Side-chain swaps in a minibinder against bacterial cytidine deaminase

The target was a bacterial cytidine deaminase, an enzyme that converts cytidine to uridine.

Target sequence: MAGIDRLNDDELIKEALRVLGNAYAPYSRFPVGAVVETEVGVFEGVNVENASYGLTICAERIAIGAAVTAGAREVRTVAVASTSSPPASPCGACRQVIAEFGGGARVLLVNQRGERVETSIEALLPDSFSFDPPPAREGGRS

The site consisted largely of loops. A proline-rich stretch of the target from P86 to C91 led into a helix bearing G92 and R95. The site also took in a strand from G114 to T119 and a segment from A123 to D132 that mixed nonpolar and acidic side chains.

The starting binder, 94 residues long: GEYTMYEILVFFRLRDFEKVDRLLLRIMEEEEIPRHPSYPGAEPVNKNKAMFSMAVDSEEKAERVKRRIREVLEEHGIEDVRVHIVPLVYKDNN

Modelled complex:
Amino acid sequence: MAGIDRLNDDELIKEALRVLGNAYAPYSRFPVGAVVETEVGVFEGVNVENASYGLTICAERIAIGAAVTAGAREVRTVAVASTSSPPASPCGACRQVIAEFGGGARVLLVNQRGERVETSIEALLPDSFSFDPPPAREGGRS
Amino acid sequence: GEYTMYEILVFFRLRDFEKVDRLLLRIMEEEEIPRHPSYPGAEPVNKNKAMFSMAVDSEEKAERVKRRIREVLEEHGIEDVRVHIVPLVYKDNN
Repeated sequence: MAGIDRLNDDELIKEALRVLGNAYAPYSRFPVGAVVETEVGVFEGVNVENASYGLTICAERIAIGAAVTAGAREVRTVAVASTSSPPASPCGACRQVIAEFGGGARVLLVNQRGERVETSIEALLPDSFSFDPPPAREGGRS
Repeated sequence: GEYTMYEILVFFRLRDFEKVDRLLLRIMEEEEIPRHPSYPGAEPVNKNKAMFSMAVDSEEKAERVKRRIREVLEEHGIEDVRVHIVPLVYKDNN
């Protein structure tokens, strides 16, 4: 988005729905698109499946990987688009990765039918005493 | 409109992966909770932990299934289990 480092919720949702069509999901037939808003900009991802389950990469992790590559350290909002009704939630691995970079991140779950949920990574990973707590973030003070 | 789904999240030790997966899939079948691509069964979340998730459409059923999960896993000697219910409120976006 030229001239804007930040998108509103409707724009994030629209972008997540748009990139969904680029997903590589031949094994599950369940495409997912994701958009993350960070302190350095907006980044997108789609799920990229592999016949070996452990090699599948979720849309959220790809978007966060792009963000961190660009220097991001704080994920503020994640929009996740899917084809299901109700809209899909992130898998457990993706929740852990979102929490690593954004313990206060808002999470928007949407589908192509216009259903949506606004929630947070704290709600989706409600036990702050998981075995692998998020590390302290560098320079996270304001 | 607006409606609520209730995710039931089960966190457990990765070393119990196969046993917990089998037990929870059986509970899902008995409780008539449908399989869905978003809820693939047990999945590793890191080197030590796994997660299993499912969703139901009433709080009462979520609480009942949570209790049954705890009872069944305890009966089978599964330790360090945490079970959470996460309400997800869905709204139509006009």

The binder met this surface with four strands and the loop around its H36. Each candidate carried one or more swaps in the template, meaning the best binder up to that point, and was compared with it. All structures and effects on binding described here were computed, and none was measured in an experiment.

The first candidate, N93L, was predicted to leave the complex about as stable as before. In the binder's tail, N93 had rested against target R116 and formed a backbone hydrogen bond with G114, whereas leucine only grazed E115. Binder Y39 meanwhile gained a hydrogen bond to the backbone of target S89. The tail contacts may have mattered little, or the new bond may have offset their loss. The template kept N93.

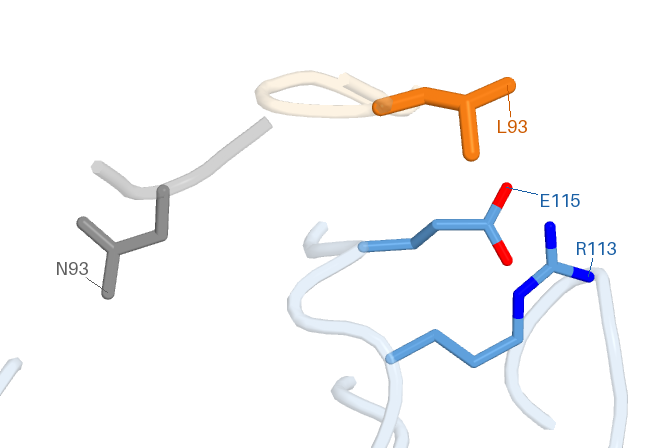
N93L near target R113 and E115, with the old binder laid onto the new pose, the old side chain in gray, the new one in orange and target residues in blue. The close-ups each come from a single predicted structure, whose polar contacts are dashed; only those that persist from model to model count as bonds in the text.

S53I was predicted to stabilize the complex greatly and became the template. Serine, in the binder's third strand, had made no lasting contact, while isoleucine packed against target C91. Binder Y3 and H36 also gained contact with target P86 and A88, respectively, although N93 lost its packing on target R116. The larger, nonpolar side chain, which suits a strand well, probably filled space that serine had left open.

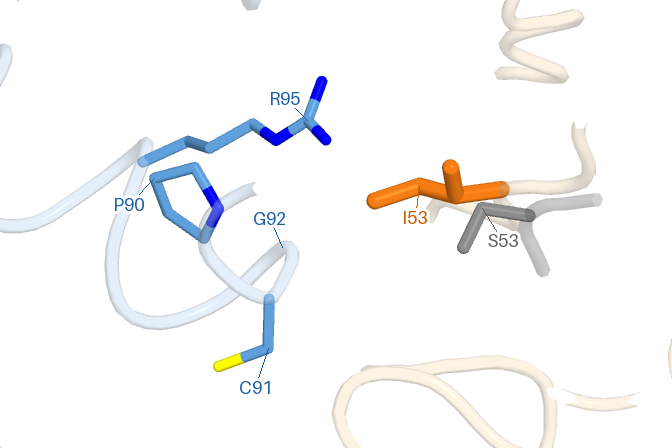
S53I with target P90, C91, G92 and R95.

F11M+L88S came out far behind in the prediction. In the first strand, F11 had lain against target L125, D127 and F131, and methionine touched F129 and F131 instead. In the fourth strand, L88 had packed against target V117 and T119, while serine only brushed its neighbors. Binder Y3 also lost its hold on target E115. Reduced nonpolar packing was a likely cause, but the cost could not be divided between the swaps.

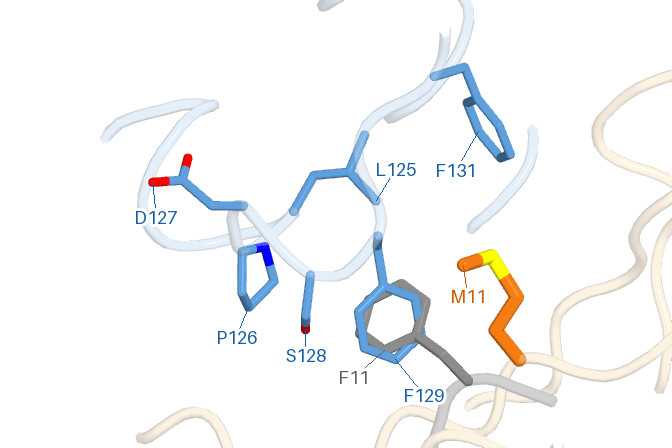
F11M with the target segment from L125 to F129, and F131.

The next candidate, L9E, was predicted to destabilize the complex. This first-strand leucine had sat against target P126, and glutamate exchanged that contact for a salt bridge with R95. The charge pair apparently did not repay the lost packing and the cost of drawing a carboxylate out of water.

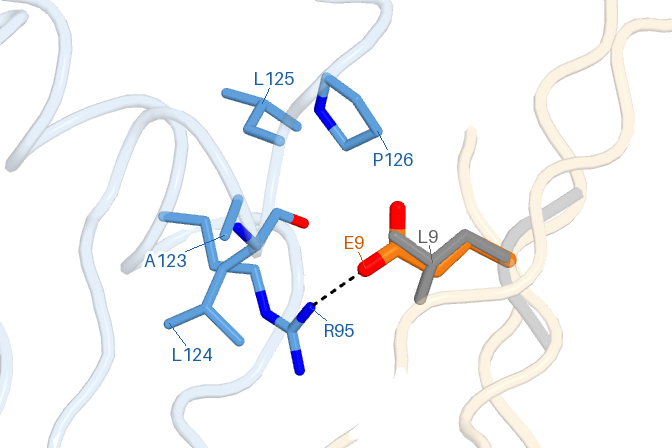
L9E with target R95 and A123 through P126.

With L9F+K47L, the design came out behind in the prediction. Phenylalanine kept the contact with target P126 and added L124, while binder loop position 47 had no steady contact either way. Elsewhere, binder V45 lost target G92 and binder I53 lost target C91. The larger ring may have disturbed packing across the sheet, though an effect of K47L could not be excluded.

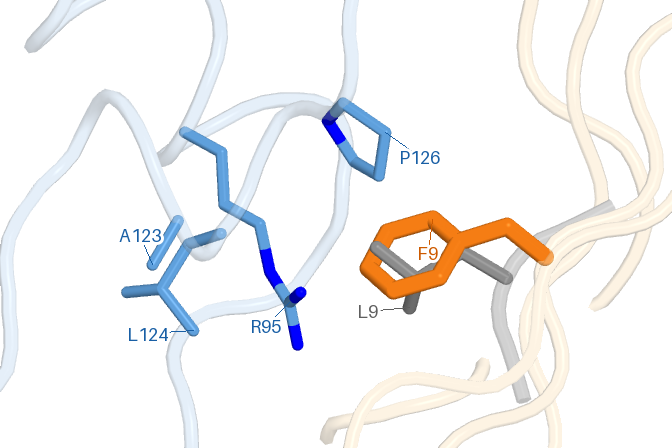
L9F with target R95, A123, L124 and P126.

L88Y was predicted to destabilize the complex severely. Tyrosine retained leucine's contact with target V117 and reached L109 and L124 in place of T119, but binder I53 came away from target C91. Together with the earlier serine candidate, this suggested that position 88 suited a medium-sized nonpolar side chain.

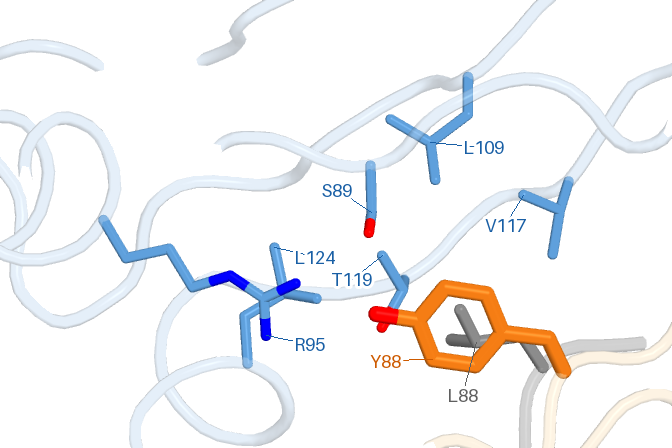
L88Y among target residues including L109, V117, T119 and L124.

E43F put the candidate far behind in the prediction. From the binder's second strand, glutamate had packed against target C91 and G92 and hydrogen-bonded to the backbone of G92 and A93. Phenylalanine kept only the C91 contact, and binder V45 and I53 lost their packing on target G92 and C91. Backbone NH groups at the start of a helix are good partners for a carboxylate, which probably explained why a nonpolar ring was a poor substitute.

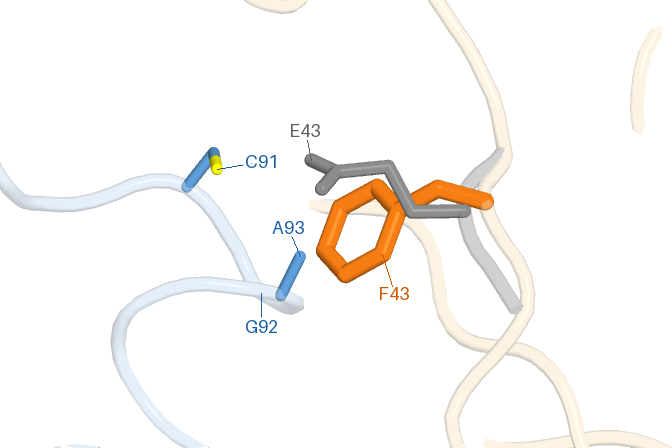
E43F with target C91, G92 and A93.

V45I+D92T came out ahead in the prediction, and both swaps entered the template. At position 45 in the second strand, isoleucine kept valine's contact with target G92 but not the one with F131. At the end of the fourth strand, binder D92 had placed a negative charge near target E115, and the neutral threonine only skimmed G114 and E115. Relief of that repulsion was a plausible explanation, although neither swap was tested alone.

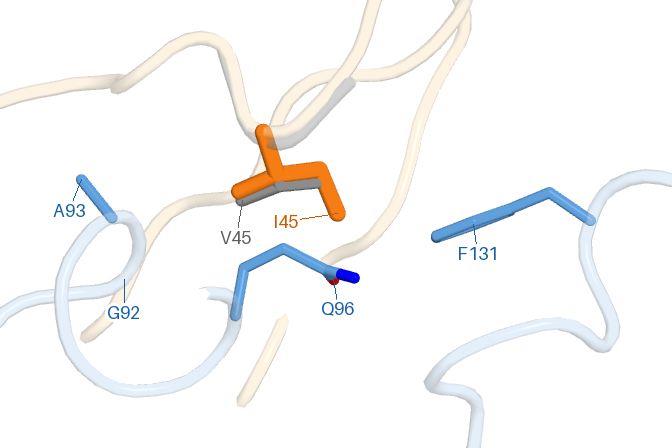
V45I with target G92, A93, Q96 and F131.

For I45L+K91I, the prediction was essentially level, and the template stood. Leucine gave up the packing on target G92 for glancing contact with G92, Q96 and L125. Binder position 91 kept its hydrogen bond to target R116, which ran between backbones and so needed no particular side chain. Both positions seemed to allow some latitude.

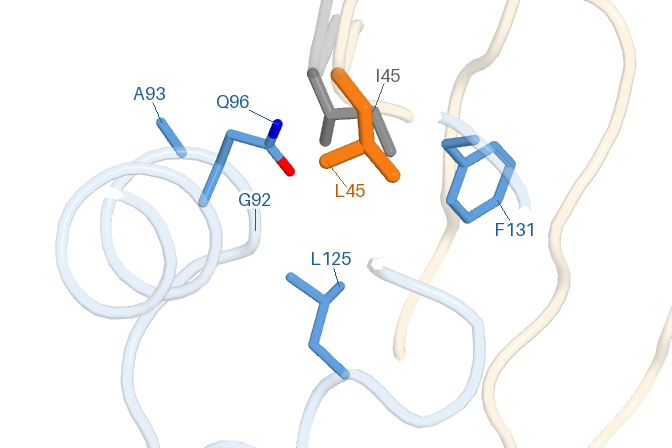
I45L with target G92, A93, Q96, L125 and F131.

H36E+M51A was predicted to destabilize the complex. The binder's loop histidine had leaned on target F30 and A88, and its third-strand methionine had reached target G92 and L125. Neither replacement held a steady contact. Binder L88 gained packing on target V117, which apparently could not make up for one or both losses.

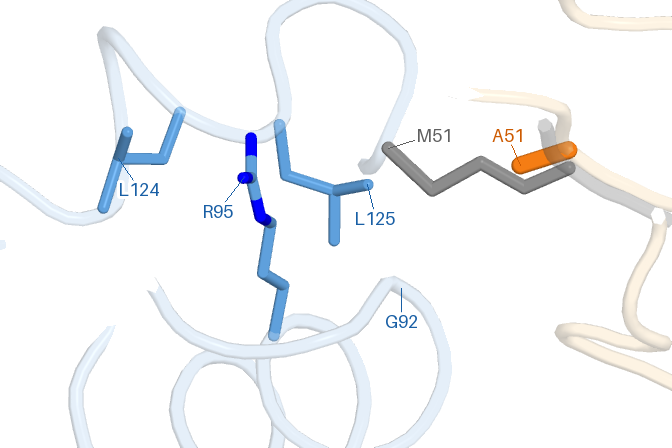
M51A with target G92, R95, L124 and L125.

The pair Y3N+M51Y came out behind in the prediction. In the first strand, asparagine lost everything Y3 had provided, namely packing on target P86 and E115 and a hydrogen bond to E115. Tyrosine at 51 preserved methionine's contacts and added hydrogen bonds to the backbone of target G92 and A93, while binder I45 lost touch with G92. The loss of Y3, or crowding by Y51, may have outweighed the contacts gained here and elsewhere.

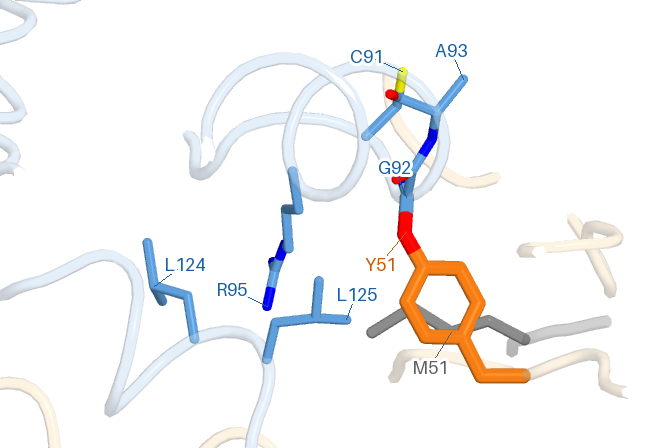
M51Y with target C91, G92, A93, R95, L124 and L125.

Y39W+N46S was predicted to stabilize the complex and was carried forward as the template. In the binder's loop, Y39 had rested on target S89, whereas tryptophan hydrogen-bonded to the S89 backbone and packed against C91. In the second strand, N46 had hardly reached target F131, and serine formed a hydrogen bond with D132. Binder I45 lost its packing on target G92. Either swap could have supplied the gain, since each added a polar interaction.

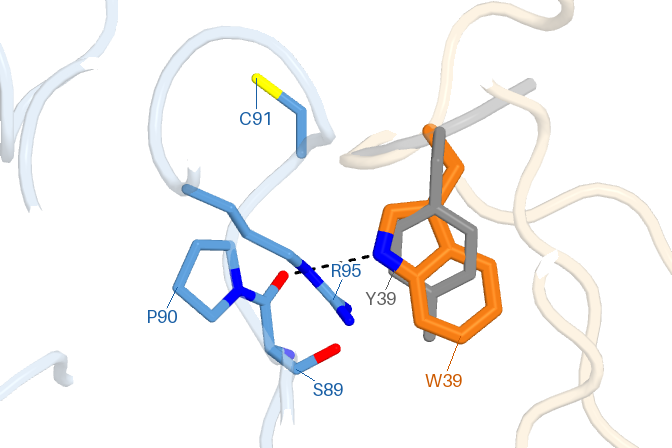
Y39W with target S89, P90, C91 and R95.

H84L+Y90W, both in the fourth strand, fell behind in the prediction. Leucine stayed against target P126 but lost histidine's packing and hydrogen bond with D127. Tryptophan kept tyrosine's contacts with target P86, P87 and V117 and added E115, but lacked its hydrogen bond to the P87 backbone. Binder Y3 lost its contacts with target P86 and E115, perhaps displaced by the bulkier ring.

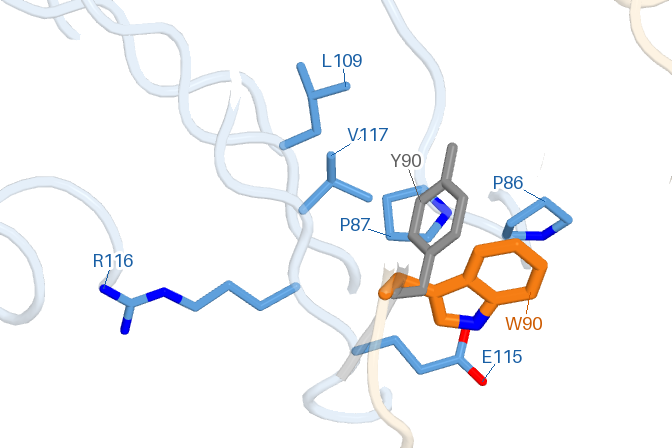
Y90W with target P86, P87, L109 and E115 through V117.

Y90F made little difference to predicted stability and was not adopted. Phenylalanine covered target P86, P87 and V117 as tyrosine had, and also touched L109, with no hydrogen bond to P87. Ring packing therefore appeared to matter more here than the hydroxyl.

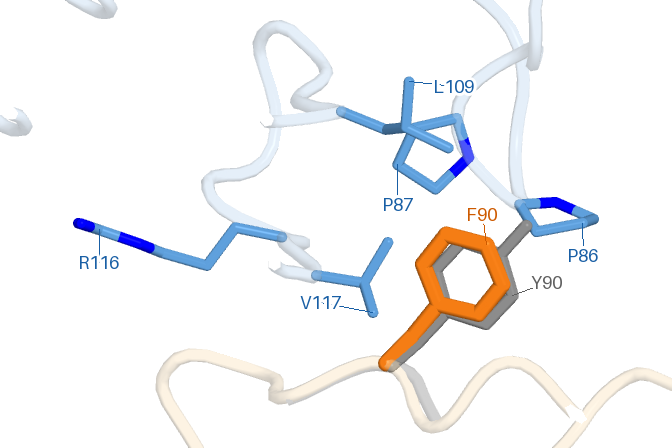
Y90F with target P86, P87, L109, R116 and V117.

I53E was predicted to destabilize the complex sharply. Glutamate still lay against target C91 and R95, and it added a salt bridge with R95 and a hydrogen bond to the G92 backbone. However, binder E43 lost its packing on target G92, and binder M51 lost target L125. Burying another carboxylate where E43 already engaged the target may have cost more than the new bonds returned. Serine and glutamate both trailed isoleucine, which pointed to a nonpolar preference.

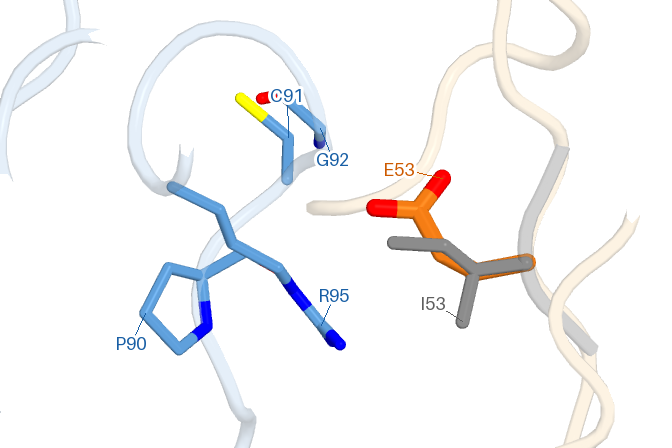
I53E with target P90, C91, G92 and R95.

E7T+F11R, both in the first strand, came out far behind in the prediction. Threonine lost E7's hydrogen bond to target S89 and its salt bridge with R95. Arginine left the patch of target L125, P126 and D127 that F11 had covered and touched F129 instead. Binder L9, M51 and H84 also picked up target F129, suggesting a shift in that loop. Either swap, or both, could have caused the drop.

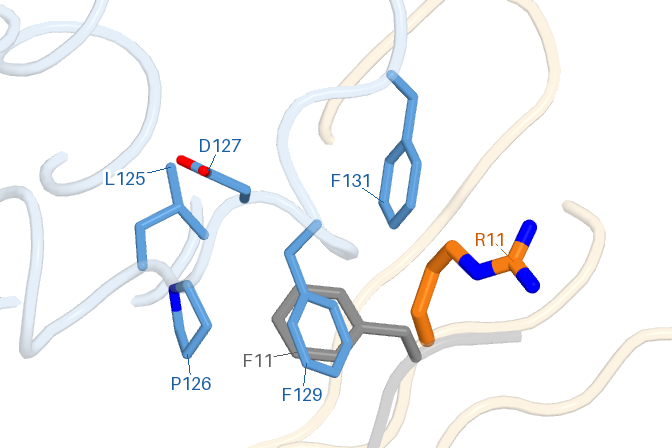
F11R with target L125, P126, D127, F129 and F131.

The best design of the series carried S53I+V45I+D92T+Y39W+N46S. It came out far ahead of the starting binder in the prediction, and its interface was modelled with confidence.

Its sequence: GEYTMYEILVFFRLRDFEKVDRLLLRIMEEEEIPRHPSWPGAEPISKNKAMFIMAVDSEEKAERVKRRIREVLEEHGIEDVRVHIVPLVYKTNN

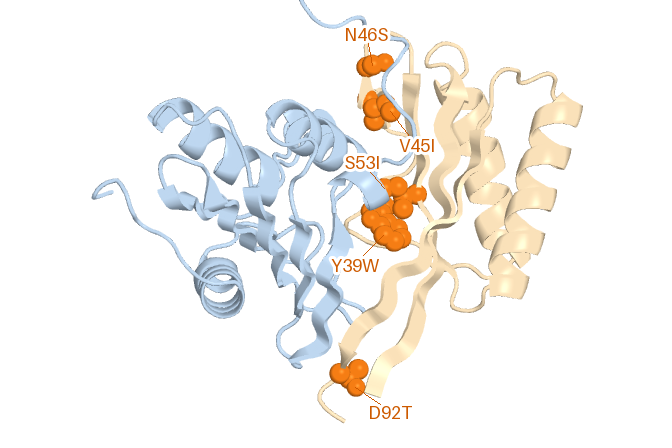
The whole final complex, with the target in pale blue, the binder in pale orange and the side chains that differ from the start as orange spheres.

Overall, the predictions favored a binder that combined nonpolar packing with a well-placed carboxylate around target C91 and G92. The clearest evidence, from single swaps, was for isoleucine at binder position 53, glutamate at 43 against the target's helix backbone, and leucines at 9 and 88. Either tyrosine or phenylalanine served at 90, against target P86 and P87. Paired swaps gave less direct support for keeping binder Y3, E7, F11, H36, M51 and H84, for W39 with S46, and for an aliphatic residue at 45 with a neutral one at 92. Positions 91 and 93 appeared tolerant.

The predictions disfavored a negative charge at binder position 9 or 53, even when it paired with target R95, and an aromatic ring at 43 or 88. Candidates with larger rings at 9, 51 or 90 also fell behind, each alongside another swap, and in each the new contacts came with the loss of established ones elsewhere in the interface.